The starting design is an antibody Fv set against a DUF1918 domain-containing protein from Streptomyces. Its heavy chain lies mainly across the target's loops, while its light chain also reaches the strands.

Target sequence: MGQLIAVDRGDGTGCYYAVDTTTRQAVGEVIPSDVHRGHYRAGVYHPSRGVMFVKVSGSSESLVDLTQAGTENFTTVQEALAAISRNRPR

Starting design: VH: QVQLVQSGAEVKKPGASVKVSCKASGYKFLGSAMHWVRQAPGQGLEWMGRIIINLGGTKYAPRLQDRVTMTRDTSTSTVYMELSSLRSEDTAVYYCARVFRRGSEIEYVWGQGTTVTVSS VL: DVVMTQSPLSLPVTLGQPASISCKSSQSLVNIPGENMLNWFQQRPGQSPRRLIYKASNRFSGVPDRFSGSGSGTDFTLKISRVEAEDVGVYYCMQTLQTPYTFGQGTRLEIK

Predicted complex (target, then binder):
Amino acid sequence: MGQLIAVDRGDGTGCYYAVDTTTRQAVGEVIPSDVHRGHYRAGVYHPSRGVMFVKVSGSSESLVDLTQAGTENFTTVQEALAAISRNRPR
Amino acid sequence: QVQLVQSGAEVKKPGASVKVSCKASGYKFLGSAMHWVRQAPGQGLEWMGRIIINLGGTKYAPRLQDRVTMTRDTSTSTVYMELSSLRSEDTAVYYCARVFRRGSEIEYVWGQGTTVTVSS
Amino acid sequence: DVVMTQSPLSLPVTLGQPASISCKSSQSLVNIPGENMLNWFQQRPGQSPRRLIYKASNRFSGVPDRFSGSGSGTDFTLKISRVEAEDVGVYYCMQTLQTPYTFGQGTRLEIK
């Protein structure tokens, strides 16, 4: 399992790919929140569900669709990358 | 549908500053940045910089970074571009362009343009 | 800075005929994980630019299918399969691989 790095998507949106340094594939995204200023969403690429977002509930995390609240909890790109790494499908 | 409305034309003297506003209306979506692009009379397009609307983070073209400031007022959905120490070479139409995500796709929406004329 | 070079700079075309515009970059526009960070915009006379193509070959919503983009790396092409009167204007390519984002010089399409 490789470390994740943030790579600018290059589309001008301010979003990053979360790229696995071993495989060089994007496994998720770090997205500036439209809802919570100064925060990011952590999106995980799921093989059958598309882009799923990390929801934080107390000390636990789960993957939910974008439409659910509670996905904009990360204050740094690094926090969001760590969340993606913890929630990658196996 | 996202629309961008820019402030009106400005006539300025060399050495002054100009602040152009760009008000966004419409929906909230994934990832959103406001870019500024200018076009001198009869010339092509020049990228000036962008601000990530909800974070406030900016990147400026190196040629302009000492003179340009981009800010936002999220309560009014407005982004500002301020250019200081104006020169005649800054005479141009200034465009704002919003880039945002709609699901897996991206969108570009352009404002109507603001003419800034710098003359003595 | 990445230099973007368009050709031709002026392109007279007969109505209904195809048009092709070249855009070349001074370095590869391929990102990790392998997308081409090249966009195309159209500017009709007296109007703001509008989006046409992103990531070299993807049409934005609402763009007619007579517009298509192709190419990779450093060489890109915008094609209009059958030029219509409303297609008159200046076409710009723009790279977004790295800042500062840079445009080609523009290609002026005219009906002859």

Numbering runs sequentially along each chain, not by an antibody scheme. Both chains meet the target loop from Arg9 to Gly14, CDR-H2 sits by target Pro32 to Tyr40, and CDR-L1 covers target Tyr17 and Val19. Every structure and outcome here reflects how a prediction model sees the interface, and none comes from an experiment.

## Heavy-chain 55, light-chain 33

What comes of glutamine in place of heavy-chain Leu55, with leucine in place of light-chain Pro33?

The mutant ranks better, and both edits carry forward. Glutamine keeps contact with target Pro32 and Gly38, gives up Tyr40, and forms a backbone-to-backbone hydrogen bond with Gly38. The new leucine reaches beyond target Tyr17 to Val19, Gln25 and Ala26. Either gain might outweigh the hydrogen bonds lost elsewhere, to target Ser33 and Tyr17.

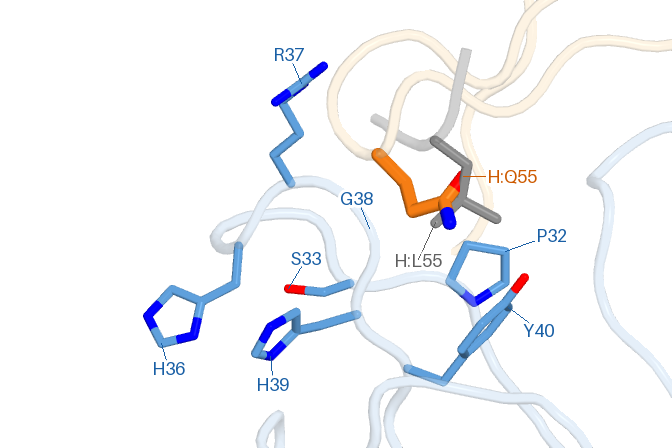
Glutamine (orange) in place of heavy-chain Leu55 (gray), with target residues including Pro32, Gly38 and Tyr40 in blue. In every panel, a dashed line is a polar contact in that particular model; the text goes by what most predictions agree on, which may be fewer bonds.

## Heavy-chain 33 and 101

What about valine in place of heavy-chain Ala33, with serine in place of heavy-chain Arg101?

Predicted affinity is lower than for the best design so far. Valine touches target Thr13 as alanine does, but serine loses arginine's contact with Thr13 and its salt bridge to target Glu29. That loss is a plausible cause, though neither edit is tested alone.

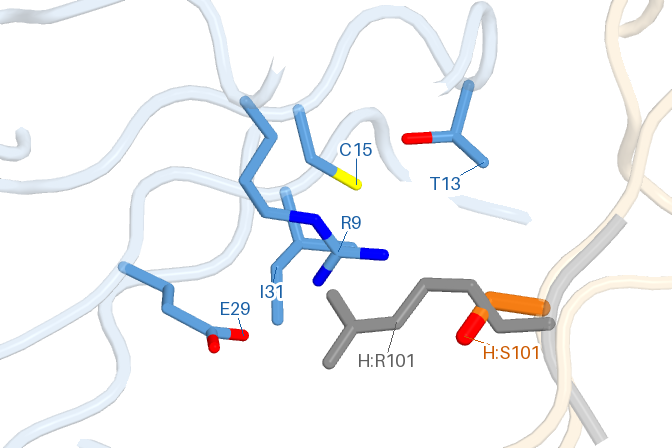
Serine in place of heavy-chain Arg101, with target Arg9, Thr13 and Glu29.

## Heavy-chain 52 and 101

How does methionine in place of heavy-chain Ile52 fare alongside glutamine in place of heavy-chain Arg101?

The pair is predicted to be tolerated, ranking about level, and is not kept. Methionine holds target Pro32 and adds Thr13 and Gly14. Glutamine forfeits the salt bridge but turns a like-charge encounter with target Arg9 into a hydrogen bond, so gains and losses may cancel.

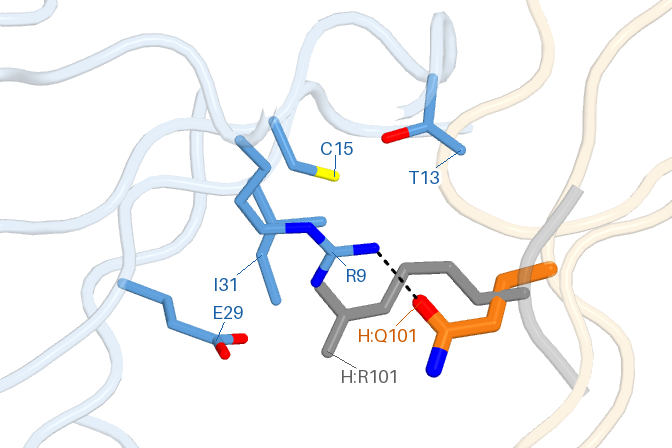
Glutamine in place of heavy-chain Arg101, with target Arg9, Thr13 and Glu29.

## Histidine at heavy-chain 55

What does histidine in place of heavy-chain Gln55 do?

The mutant is far less likely to bind, by the model. Histidine only grazes target Tyr40, losing glutamine's contacts with Pro32 and Gly38, and heavy-chain Ile52 also leaves Pro32. A rigid ring may fit this loop poorly.

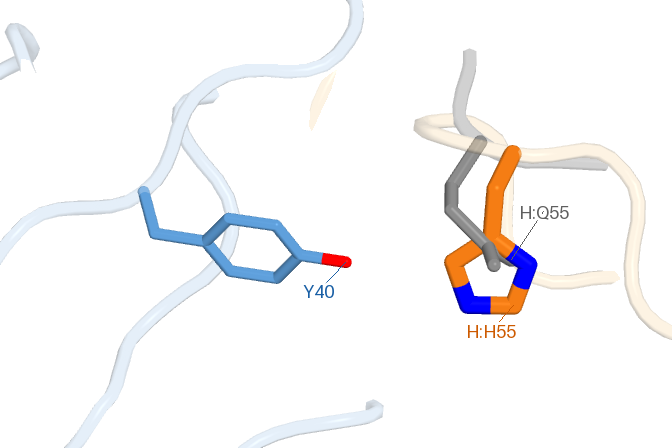
Histidine in place of heavy-chain Gln55, with target Tyr40 and the earlier binder overlaid on the new pose.

## Heavy-chain 31 and 55

What follows from glutamine in place of heavy-chain Gly31 and tyrosine in place of heavy-chain Gln55?

This mutant ranks far worse. The model cannot place it reliably, so no contacts explain the result. Both edits add bulk, one where glycine skims target Thr13, Cys15 and Ile31, making crowding a possibility.

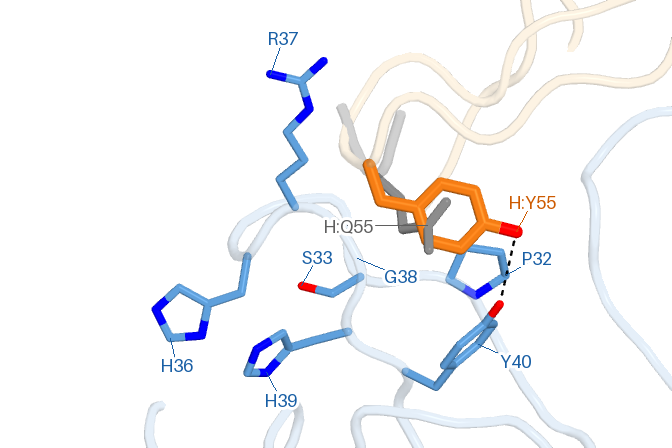
Tyrosine in place of heavy-chain Gln55, with target Pro32, Gly38 and Tyr40.

## Heavy-chain 106

Does valine in place of heavy-chain Ile106 matter?

It is predicted to be advantageous and joins the best design so far. Valine keeps the contact with target Asp11 and adds Thr13. The smaller branched side chain may settle more easily against this glycine-rich loop.

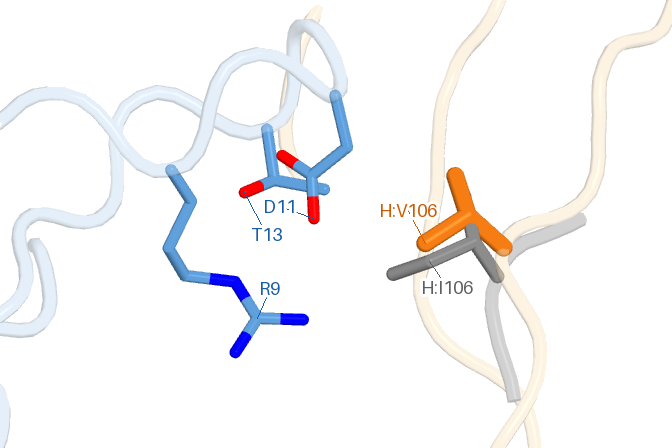
Valine in place of heavy-chain Ile106, with target Arg9, Asp11 and Thr13.

## Heavy-chain 54

What happens with glutamine in place of heavy-chain Asn54?

Predicted affinity is about unchanged, and asparagine stays. Both amides rest against target Asp34, which suggests room for the extra length but no benefit from it.

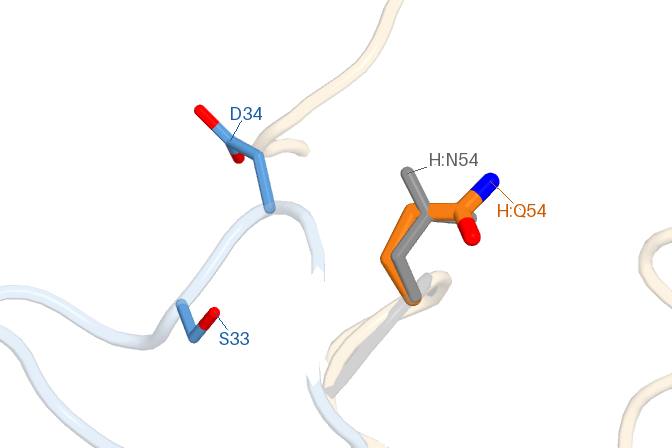
Glutamine in place of heavy-chain Asn54, with target Ser33 and Asp34.

## Heavy-chain 107, light-chain 37

How about leucine in place of both heavy-chain Glu107 and light-chain Met37?

The calculation favors the mutant, and both edits are kept. Heavy-chain 107 has no lasting target contact before or after, and light-chain Leu37 only brushes target Arg9 and Gly10, whereas methionine rests against Gly10. Heavy-chain Leu30 gains contact with target Asp34, but the contacts do not clearly explain the improvement.

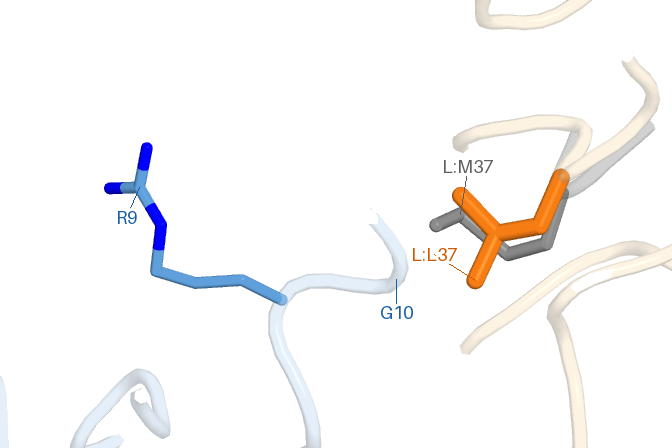
Leucine in place of light-chain Met37, with target Arg9 and Gly10.

## Serine at heavy-chain 55

Where does serine in place of heavy-chain Gln55 rank?

It ranks worse than the best design so far. The packing against target Pro32 and Gly38 disappears, along with the backbone hydrogen bond. Serine is polar like glutamine but probably too short to fill the site.

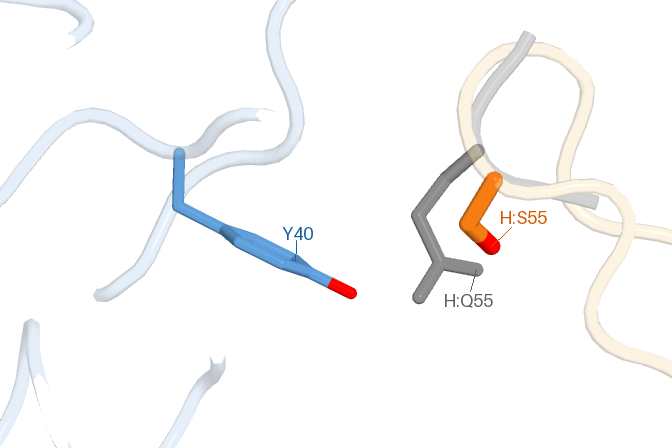
Serine in place of heavy-chain Gln55, with target Tyr40 and the earlier binder overlaid on the new pose.

## Heavy-chain 33 and 55

What results from lysine in place of heavy-chain Ala33 and phenylalanine in place of heavy-chain Gln55?

The calculation strongly disfavors the pair and finds no dependable arrangement from which to read contacts. Lysine might crowd target Thr13 where alanine fits, or the ring might disturb the fit beside target Gly38.

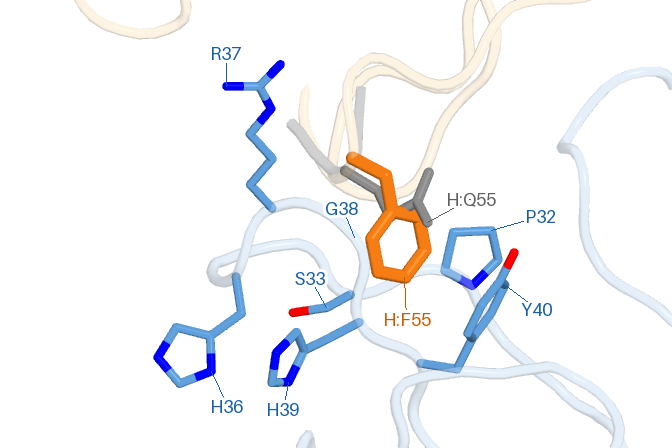
Phenylalanine in place of heavy-chain Gln55, overlaid on the earlier pose, with target Pro32, Gly38 and Tyr40.

## Heavy-chain 55, light-chain 35

What of lysine in place of heavy-chain Gln55, with asparagine in place of light-chain Glu35?

Predicted affinity is far lower. Lysine hydrogen-bonds to the backbone of target Gly38 and Thr75 but loses Pro32, while asparagine drops a faint contact with target Tyr17. A positive charge near target Arg37 may be costly, though the two edits cannot be separated.

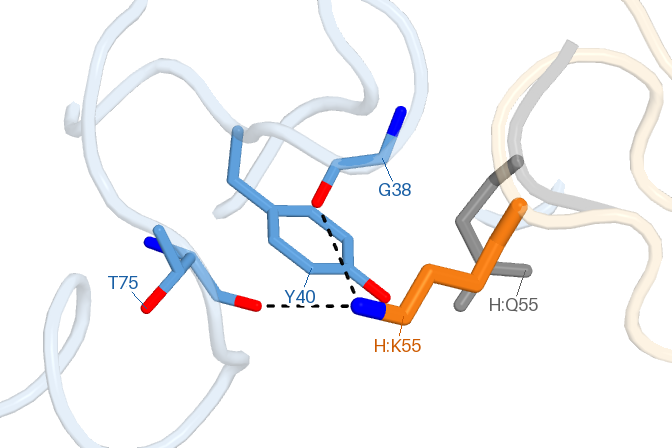
Lysine in place of heavy-chain Gln55, with target Gly38, Tyr40 and Thr75 and the earlier binder overlaid on the new pose.

## Heavy-chain 59, light-chain 55

How do proline in place of heavy-chain Lys59 and asparagine in place of light-chain Lys55 fare?

Together they are predicted to be damaging. Asparagine loses lysine's hydrogen bond to target Tyr17, and proline loses a marginal contact with target Tyr16. Proline may also reshape CDR-H2, since heavy-chain Gln55 shifts its hydrogen bonding from target Gly38 to His39. New bonds elsewhere, to target Asp8 and Tyr17, apparently do not compensate.

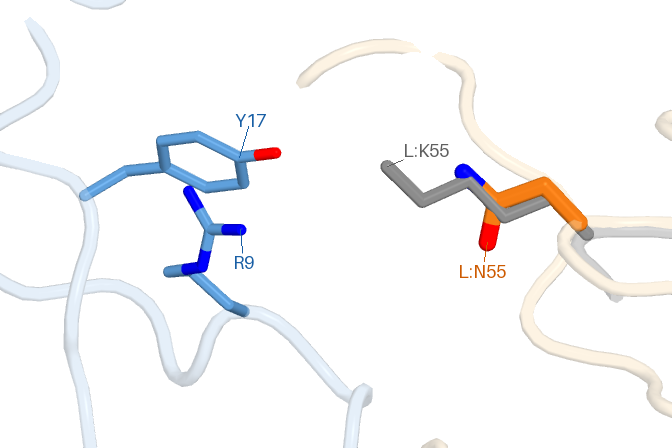
Asparagine in place of light-chain Lys55, with target Arg9 and Tyr17.

## Heavy-chain 55, light-chain 101

What does leucine in place of heavy-chain Gln55 do alongside phenylalanine in place of light-chain Tyr101?

The mutant is less likely to bind, by the model. Leucine covers target Pro32, Gly38 and Tyr40, while the backbone bond to Gly38 passes to heavy-chain Asn54, as in the starting design. Phenylalanine loses a slight contact with target Asp8. This fits a preference for glutamine without isolating it.

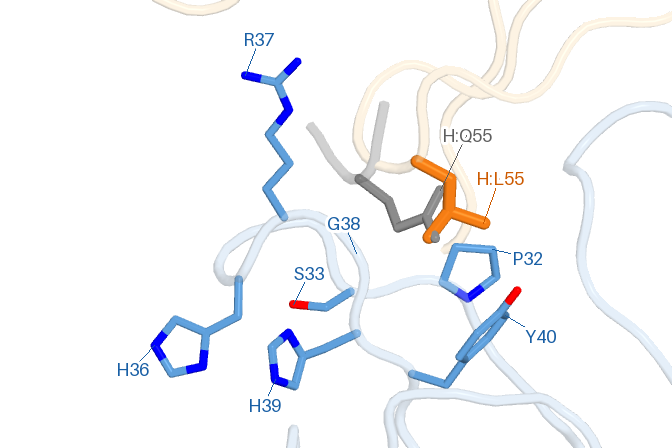
Leucine in place of heavy-chain Gln55, with target Pro32, Gly38 and Tyr40.

## Heavy-chain 99

What is the effect of leucine in place of heavy-chain Val99?

The calculation disfavors it. Valine contacts target Gly12 and Thr13, leucine only Gly12, and heavy-chain Tyr108 loses its hydrogen bond to the backbone of target Asp11. The longer side chain may nudge CDR-H3 out of position.

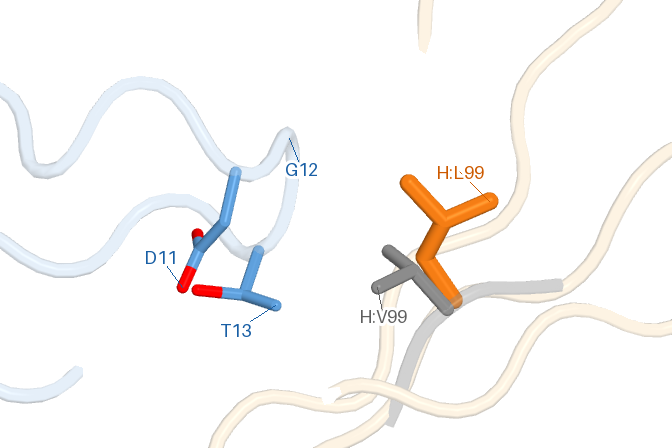
Leucine in place of heavy-chain Val99, with target Asp11, Gly12 and Thr13.

## Heavy-chain 52, light-chain 101

What about leucine in place of heavy-chain Ile52, with threonine in place of light-chain Tyr101?

The mutant ranks about the same and is not carried forward. Leucine preserves the hydrophobic contact with target Pro32, and threonine gives up only glancing contacts with target Asp8 and Gly12. Light-chain Lys55 loses its bond to target Tyr17, suggesting that bond is not essential.

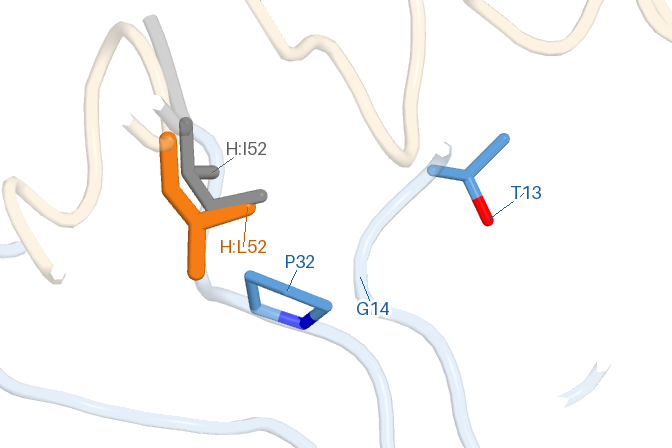
Leucine in place of heavy-chain Ile52, with target Thr13, Gly14 and Pro32.

## Asparagine at heavy-chain 55

How does asparagine in place of heavy-chain Gln55 compare?

Predicted affinity is lower. Asparagine merely skims target Pro32, Arg37, Gly38 and Tyr40, without the backbone bond, and neighboring binder residues lose contacts with target Asp34. The same amide, one carbon shorter, seems to lack the reach.

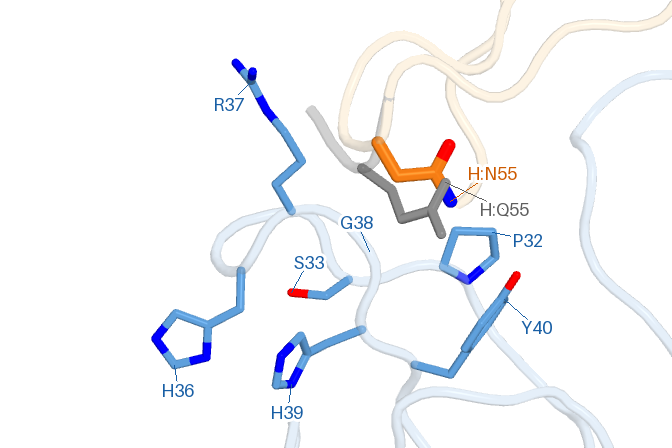
Asparagine in place of heavy-chain Gln55, with target Pro32, Arg37, Gly38 and Tyr40.

## The resulting design

The best design overall: VH: QVQLVQSGAEVKKPGASVKVSCKASGYKFLGSAMHWVRQAPGQGLEWMGRIIINQGGTKYAPRLQDRVTMTRDTSTSTVYMELSSLRSEDTAVYYCARVFRRGSEVLYVWGQGTTVTVSS VL: DVVMTQSPLSLPVTLGQPASISCKSSQSLVNILGENLLNWFQQRPGQSPRRLIYKASNRFSGVPDRFSGSGSGTDFTLKISRVEAEDVGVYYCMQTLQTPYTFGQGTRLEIK

It carries heavy-chain Gln55, Val106 and Leu107 with light-chain Leu33 and Leu37. It ranks far better than the start, and its interface is confidently predicted.

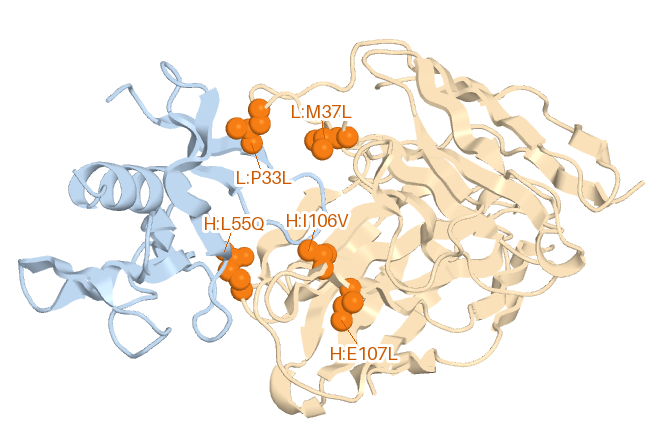
The whole final complex, with the target pale blue, the binder pale orange and side chains that differ from the start as orange spheres.

What does this target want from a binder?

Beside target Pro32 and Gly38, the predictions favor glutamine at heavy-chain 55, apparently for its length, flexibility and neutral polarity. Nearby, they accept several aliphatic side chains at heavy-chain 52 and either amide at 54. Against target Asp11 to Thr13, they favor compact residues, heavy-chain Ala33, Val99 and Val106, while heavy-chain His35 and Tyr108 and light-chain Thr96 hydrogen-bond to that loop's backbone. Hydrophobic light-chain Ile32 and Leu33 cover the strands, and heavy-chain 101 seems best with a long polar side chain that reaches target Glu29 or Arg9.

The predictions argue against histidine or short polar residues at heavy-chain 55, and against leucine at heavy-chain 99. Lysine, leucine and large aromatics at heavy-chain 55, and proline at heavy-chain 59, also look risky, though that evidence comes only from paired edits.